# Minibinder variants against sigma-70

The target is RNA polymerase subunit sigma-70 from Bacteroidota.

Target sequence: MAGSKIDEWVMQYSDMLLRYALPRVHDREIAKDLVQETFVAAWRNIDHFRGEISEKNWLYTILKNKIIDHFRKAANRLTDSLPEIGEETAFRNNGHWKSENYPAAWGIDYNQGIESKEFYEVLDQCKSKLKDLQNMVFTMKYLEGAASEEICKVLHITPSNYWVLLHRAKVQLRSCLEKNWFLR

Starting binder, the first template: MRAIVIELLEIMRASGIISEGIMRMLIILWVDPDDYGDDDDEEERERILRRFLRLYRRMRRRRLQQ

The predicted pose of the binder on its target:
Amino acid sequence: MAGSKIDEWVMQYSDMLLRYALPRVHDREIAKDLVQETFVAAWRNIDHFRGEISEKNWLYTILKNKIIDHFRKAANRLTDSLPEIGEETAFRNNGHWKSENYPAAWGIDYNQGIESKEFYEVLDQCKSKLKDLQNMVFTMKYLEGAASEEICKVLHITPSNYWVLLHRAKVQLRSCLEKNWFLR
Amino acid sequence: MRAIVIELLEIMRASGIISEGIMRMLIILWVDPDDYGDDDDEEERERILRRFLRLYRRMRRRRLQQ
């Protein structure tokens, strides 16, 4: 019955997960691949799902970790490779899922009201113009809630590089939002 | 000047003009000091305040027209 349950989840949650992934990665095909990998990982690890959190939140946790792994792989292409941590890290600490780290309504409530939709559409366009490391640092810090030490480790950057990249991302996003959202 | 911008954003959030998520992002981008240590610039802060006041007026007008 695990296969039947996963089929139901694919039908019910695919669009939701895709809307979460798209503003975090630049490439639509990469976002689709991460969502597919999320369902495969959920299928392989369904015995670890104990229902202590909703199916939706469990799938988000898996996808969140897949996005972080994608950022790790992207950073490795820019520097010397590090061992990939892999899926088992996401599942060995089932009782350590932090519900306060689940995304607020950003990716789920993207279409809530006309002002929210307009803001997030412009923000997404502006984020897509950032350099890769700038976007990854900003996304990990403010959308995924990662600590600066983890961000530096995953992306292979120094603390001083982290602050420069974050500052530059903020400057670029302010300028882009001023031109494209504030002036509307 | 920082406190005034935060108060304006909270007024916009409490009145339903912007969501809490939008308010948080605006604070992240324009209000929180960068940990990189940028100095205060009074002219830039006044420019930011005028931008947010213009935004508030625009969004309030749109809401009243709905």

Every structure and every effect on binding described here comes from computation, not from experiment.

## Valine in place of Leu26

Valine in place of the binder's Leu26 is predicted to diminish binding sharply. From helix 2, leucine reaches the target's Trp181 and Phe182. Valine loses both, and the binder settles differently, probably because the shorter side chain cannot span the gap to these aromatic rings.

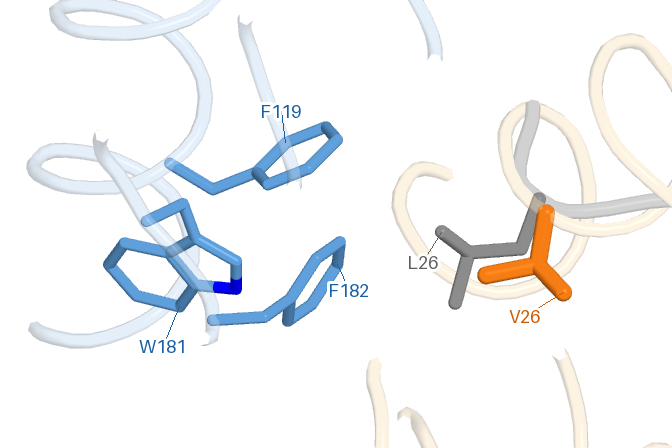
Valine (orange) in place of Leu26 (gray), with target Phe119, Trp181 and Phe182 in blue. In every panel, a dashed line is a polar contact in that particular model; a bond that most other predictions lack is treated as absent in the text.

## Leucine in place of Met59

With leucine in place of Met59, the variant scores above the template and replaces it. Both side chains extend from helix 3 to target Glu115 and Trp181, so the contacts do not explain the gain. Leucine's lower flexibility may help.

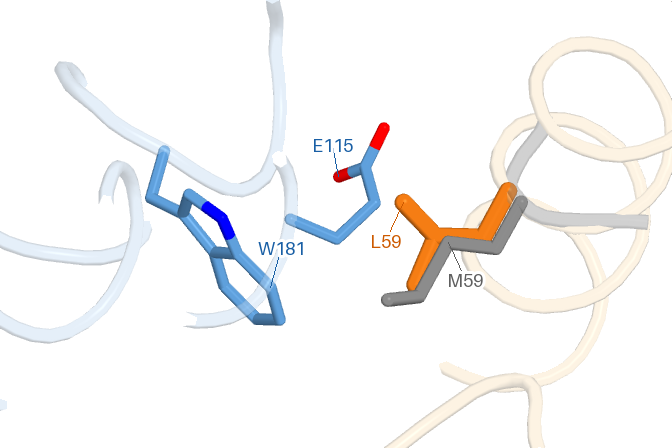
Leucine in place of Met59, beside target Glu115 and Trp181.

## Alanine in place of Gly37

Alanine in place of Gly37 scores level with the template and is not kept. Neither residue makes lasting contact with the target from this loop position.

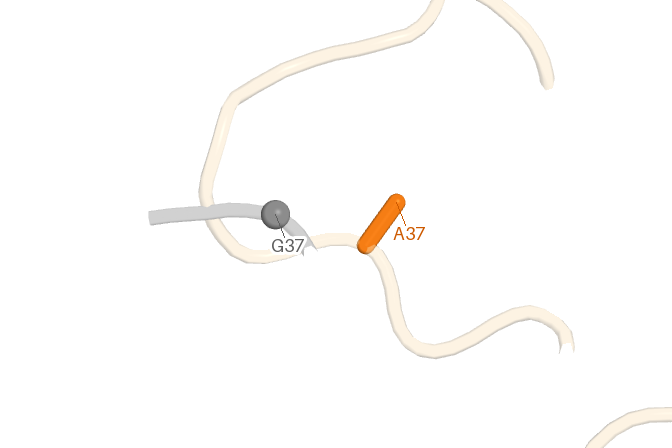
Alanine in place of Gly37, with no target residue near enough to draw.

## Tyrosine in place of Leu55, prolines in place of Leu59 and Arg62

Tyrosine in place of Leu55, with prolines in place of Leu59 and Arg62, is predicted to diminish binding. Tyrosine stays against target Trp181 and Phe182 and adds hydrogen bonds to Glu115 and Trp181. Neither proline engages the target, however, so Arg62's salt bridges to target Glu115 and Glu118 disappear, and the binder moves. Proline lacks a backbone amide hydrogen and may distort helix 3, though no replacement is isolated here.

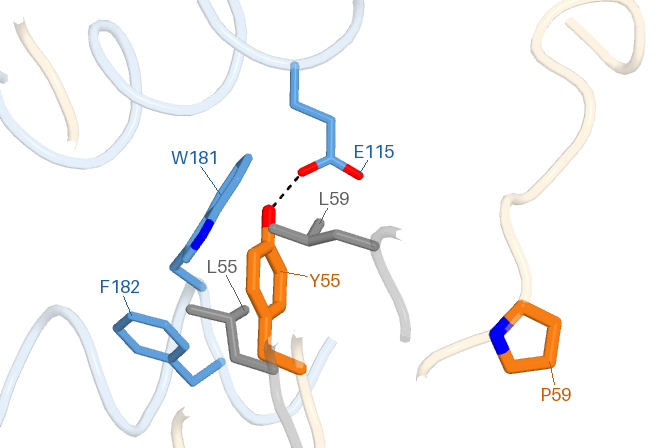
Tyrosine in place of Leu55 and proline in place of Leu59, near target Glu115, Trp181 and Phe182.

## Isoleucine in place of Leu59

The variant with isoleucine in place of Leu59 scores below the template. It still meets target Glu115 but no longer reaches Trp181 from this position. The two side chains are isomers, which suggests that branching next to the backbone fits less well here.

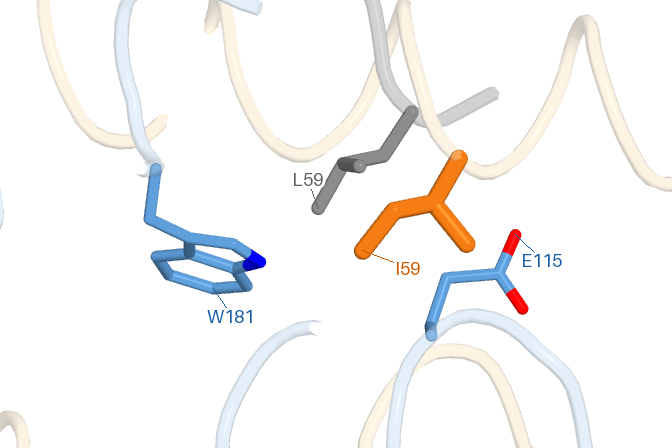
Isoleucine in place of Leu59, with target Glu115 and Trp181.

## Glutamate in place of Asp35

Predicted binding is essentially unchanged with glutamate in place of Asp35, and the template stays. The loop aspartate only grazes target Trp163, and glutamate finds no regular partner, so little is given up.

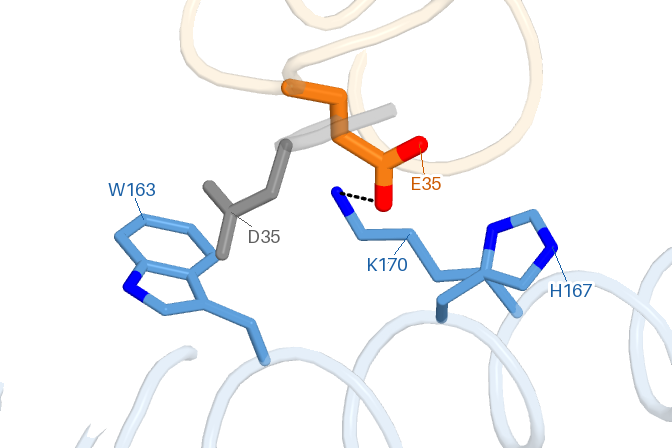
Glutamate in place of Asp35, near target Trp163, His167 and Lys170.

## Tryptophan in place of Arg62

Tryptophan in place of Arg62 is predicted to diminish binding. Arginine forms salt bridges with target Glu115 and Glu118, whereas the neutral indole holds on to neither. This acidic patch appears to prefer a positive partner.

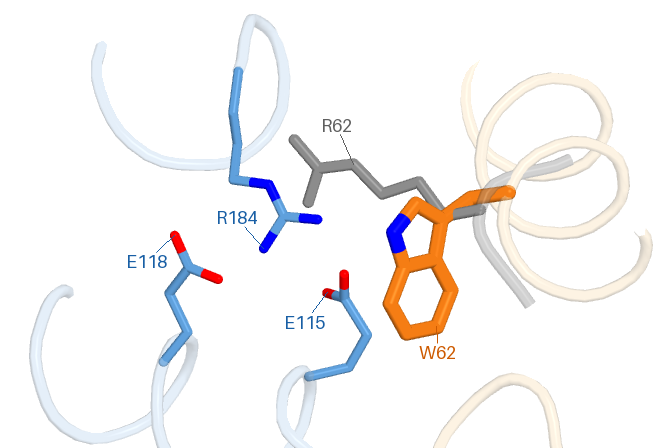
Tryptophan in place of Arg62, with target Glu115, Glu118 and Arg184.

## Methionine in place of Leu29

Putting methionine in place of Leu29 gives a variant that scores below the template. This helix 2 leucine nestles against target Phe138, Lys170 and Leu173. Methionine keeps the backbone hydrogen bond to target Arg174 but leans on that residue instead of Lys170, and the binder repositions. The site may suit a compact, branched side chain better than a long, flexible one.

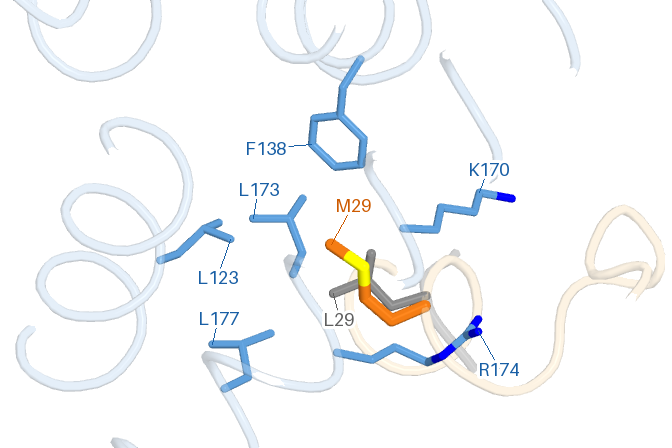
Methionine in place of Leu29, among target Phe138, Lys170, Leu173 and Arg174.

## Replacements at Ile17, Glu20, Ile22 and Arg51

This variant has leucine in place of Ile17, tyrosine in place of Glu20, valine in place of Ile22 and leucine in place of Arg51. The set is predicted to boost binding, and all four enter the template.

Unlike isoleucine, loop residue Leu17 forms a backbone-to-backbone hydrogen bond with target Ile114. Nearby, binder Ser19 and Gly21 gain hydrogen bonds to target Asp109, which Tyr20 only brushes. Val22 retains the contacts with target Ser116, Phe119 and Tyr120, while Leu51 stays against target Glu178 and Phe182 without arginine's salt bridge. Better anchoring of the loop is a plausible cause, but this variant cannot apportion the credit.

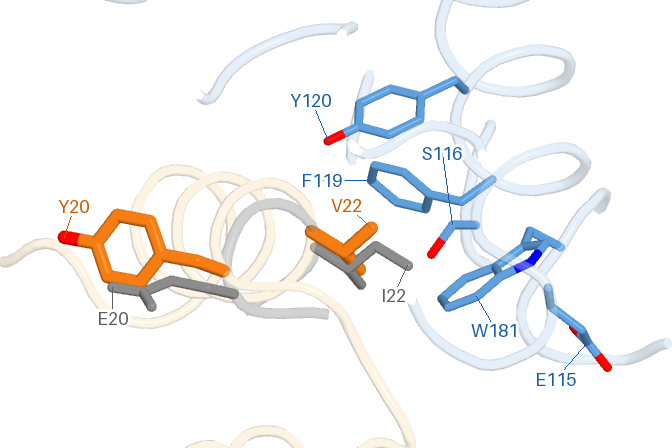
Valine in place of Ile22 and tyrosine in place of Glu20, with target Ser116, Phe119 and Tyr120.

## Replacements at Met25, Asp35 and Arg60

Leucine in place of Met25, glutamate in place of Asp35 and glutamine in place of Arg60 together score about even with the template and are dropped. In helix 2, Leu25 keeps target Phe119 but loses Leu123 and Phe138. Glu35 rests on target Trp163, giving up the salt bridge to Arg174 that aspartate makes in this template. Position 60 stays out of contact. New contacts, such as binder Leu26 with target Trp181, may offset the losses.

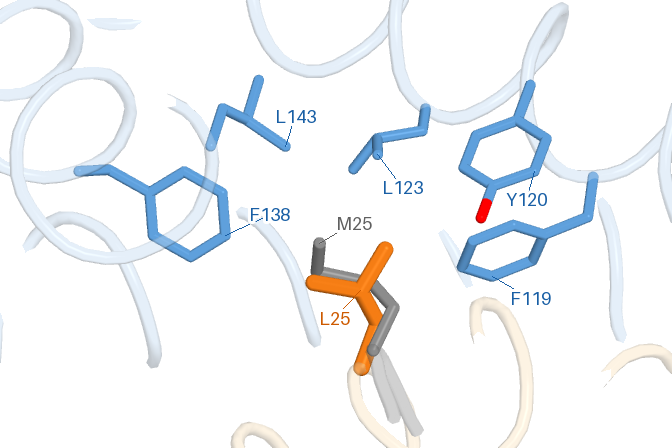
Leucine in place of Met25, near target Phe119, Leu123 and Phe138.

## Replacements at Met25, Asp35 and Arg63

Leucine in place of Met25 and glutamate in place of Asp35, now with alanine in place of Arg63, leave predicted binding about the same, and none is kept. Leu25 meets target Phe119, Tyr120 and Leu143, and Glu35 again meets target Trp163. Alanine loses arginine's contact with target Ile114, which appears dispensable in this combination.

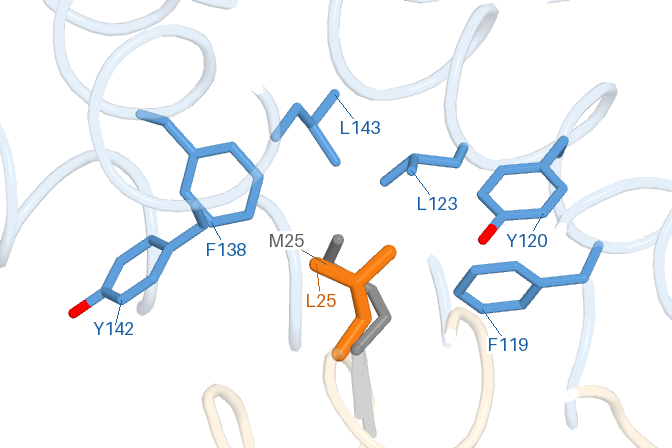
Leucine in place of Met25, with target Phe119, Tyr120 and Leu143.

## Leucine in place of Met25

On its own, leucine in place of Met25 scores on a par with the template, which keeps methionine. Leucine holds target Phe119 and exchanges Leu123 and Phe138 for Tyr120. This hydrophobic patch seems broad enough to accept either side chain.

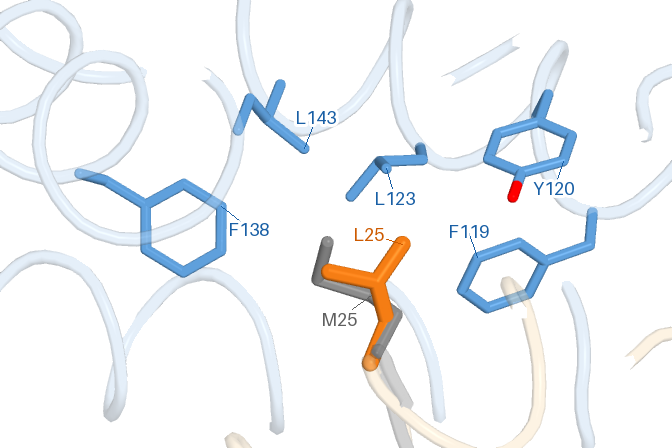
Leucine in place of Met25, among target Phe119, Tyr120, Leu123 and Phe138.

## Replacements at Ser19, Asp35, Leu51 and Arg63

Arginine in place of Ser19, proline in place of Asp35, asparagine in place of Leu51 and lysine in place of Arg63 make no clear difference to predicted binding, so the template stands. In order, they give up a hydrogen bond to target Asp109, a salt bridge to Arg174, and contacts with Glu178 and Ile114. Binder Leu17 also loses its backbone bond. Gains by binder Leu26 and Asp34, with target Trp181 and His167 respectively, may compensate.

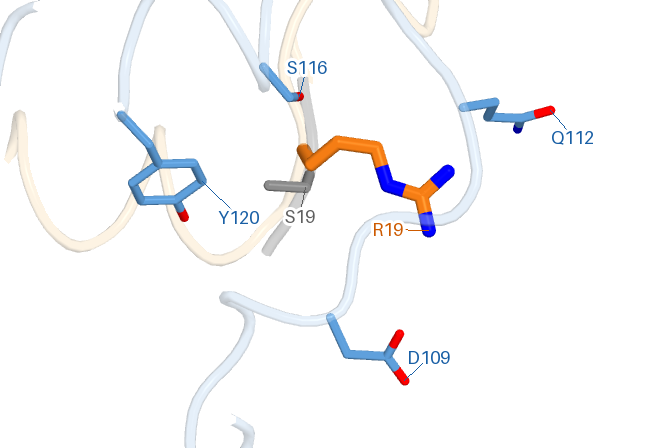
Arginine in place of Ser19, near target Asp109, Gln112 and Ser116.

## Glutamate in place of Arg24

Glutamate in place of Arg24 scores much like the template and is not carried forward. A hydrogen bond from helix 2 to the backbone of target Tyr142 is lost, while other contacts come and go. Tolerance of a charge reversal suggests that this bond matters little.

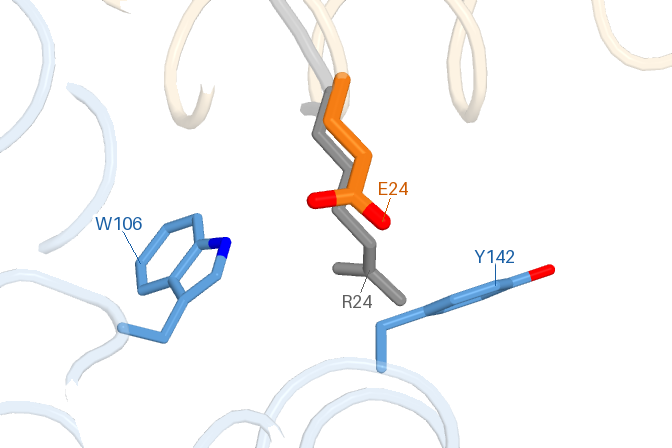
Glutamate in place of Arg24, with target Trp106 and Tyr142.

## Replacements at Gly37, Asp38 and Glu42

Alanine in place of Gly37, glycine in place of Asp38 and proline in place of Glu42 are together predicted to boost binding, and the variant becomes the template. Ala37 now lies against target Arg174, while positions 38 and 42 remain off the interface. Binder Met25 gains target Trp106 and binder Asp35 hydrogen-bonds to target His167, although binder Asp34 loses its salt bridge to target Lys170. Alanine alone has no effect in an earlier template, so the combination may work by reshaping the loop before helix 3.

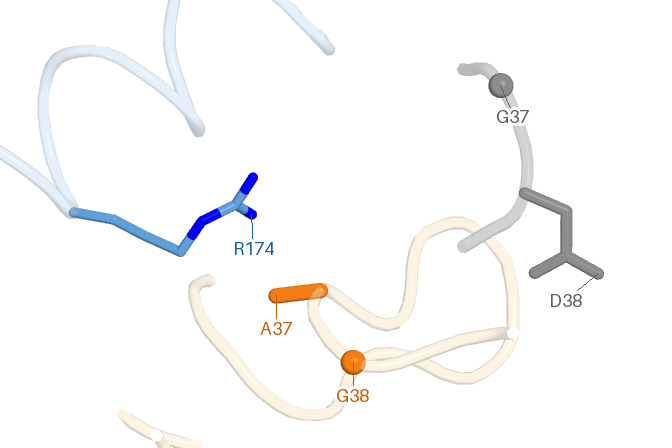
Alanine in place of Gly37 and glycine in place of Asp38 near target Arg174, with the old binder overlaid on the new pose.

## Replacements at Tyr20, Phe52 and Arg62

With lysine in place of Tyr20, leucine in place of Phe52 and tryptophan in place of Arg62, the variant scores below the template. Leu52 still meets target Phe182. Trp62 lies against target Ile114 and Glu115 but cannot form arginine's salt bridge. Lys20 has no lasting partner, and binder Leu17 and Ser19 lose their hydrogen bonds to the target. Tryptophan probably contributes, given its earlier result alone.

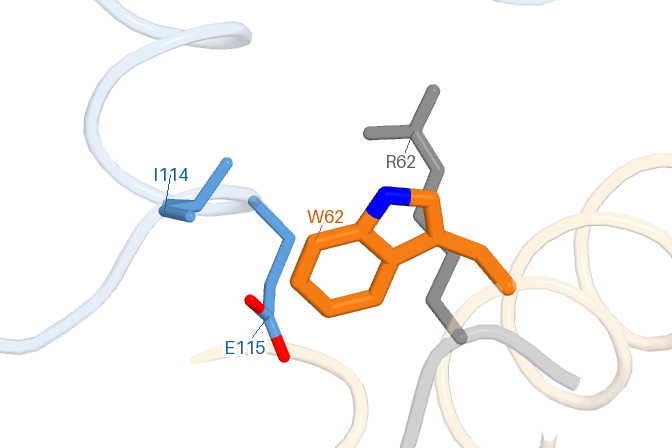
Tryptophan in place of Arg62, beside target Ile114 and Glu115.

## Isoleucine in place of Leu17

Isoleucine in place of Leu17, a return to the starting residue, is predicted to diminish binding. The backbone bond to target Ile114 gives way to a glancing contact with Glu115, the binder shifts, and its Ser19 lets go of target Asp109 and Gln112. This isolates a benefit of leucine, perhaps because isoleucine's branch near the backbone disfavors the loop shape that makes these bonds.

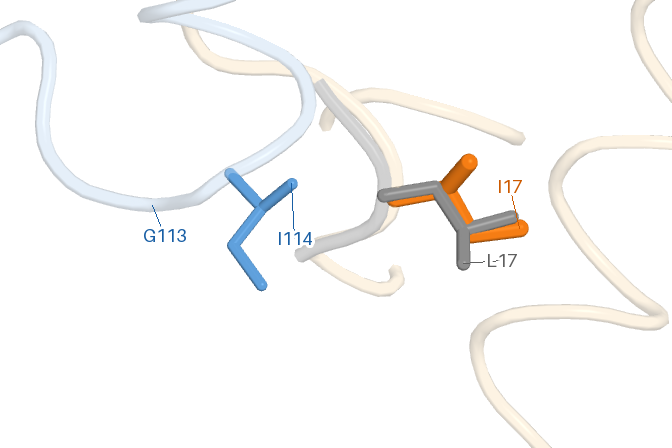
Isoleucine in place of Leu17, with target Gly113 and Ile114.

## Replacements at Arg24, Ala37, Arg58 and Leu59

A variant with proline in place of Arg24, leucine in place of Ala37, lysine in place of Arg58 and tryptophan in place of Leu59 scores far below the template. Arg58 pairs with target Glu115 and hydrogen-bonds to the backbones of Trp181, Phe182 and Arg184; lysine keeps only the Arg184 bond. Leu37 meets target His167 instead of Arg174, Trp59 loses target Ile114, and the displaced binder sheds its bonds at Leu17 and Ser19. Losing arginine's forked hydrogen-bond donor and putting proline in helix 2 are both plausible causes, but they cannot be separated.

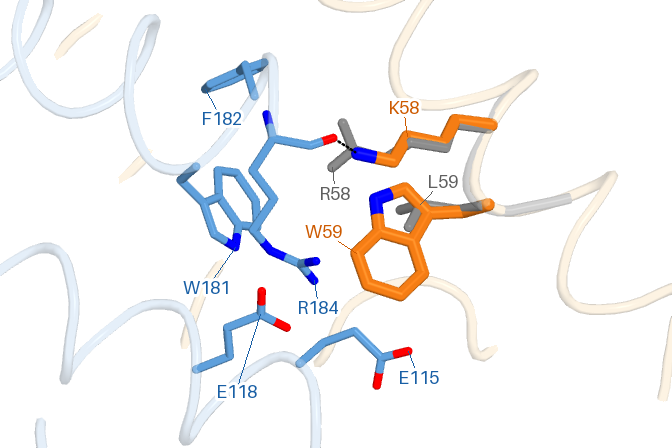
Lysine in place of Arg58 and tryptophan in place of Leu59 near target Glu115, Trp181, Phe182 and Arg184, with the old binder overlaid on the new pose.

## The resulting design

The best design scores far above the starting binder. It carries Leu17, Tyr20, Val22, Ala37, Gly38, Pro42, Leu51 and Leu59.

Final sequence: MRAIVIELLEIMRASGLISYGVMRMLIILWVDPDDYAGDDDPEERERILRLFLRLYRRLRRRRLQQ

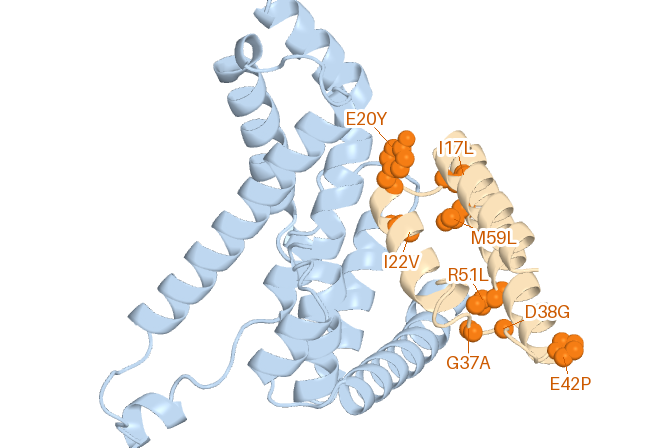
The final complex, with the target pale blue, the binder pale orange and side chains that differ from the start as orange spheres.

## What the predictions favor

The predictions favor a hydrophobic face on binder helix 2: leucine at 26 to reach target Phe119 and Phe182, leucine at 29 against target Phe138 and Leu173, and either methionine or leucine at 25. Binder Val22 and Trp30 extend this face, though the latter is never varied.

On helix 3, nonpolar residues at 51, 52 and 55 cover target Phe182, and leucine is preferred at 59. Arginine at 62 complements target Glu115, while arginine at 58 appears to secure the target's terminal backbone. In the loops, the models favor leucine at 17, with its backbone bonded to target Ile114, and Ala37 and Gly38 combined with Pro42 in the adjoining helix.

The predictions argue against valine at 26, methionine at 29, isoleucine at 17 or 59, and tryptophan at 62. Prolines at 24, 59 and 62 and lysine at 58 are also suspect, though they are only tried alongside other replacements.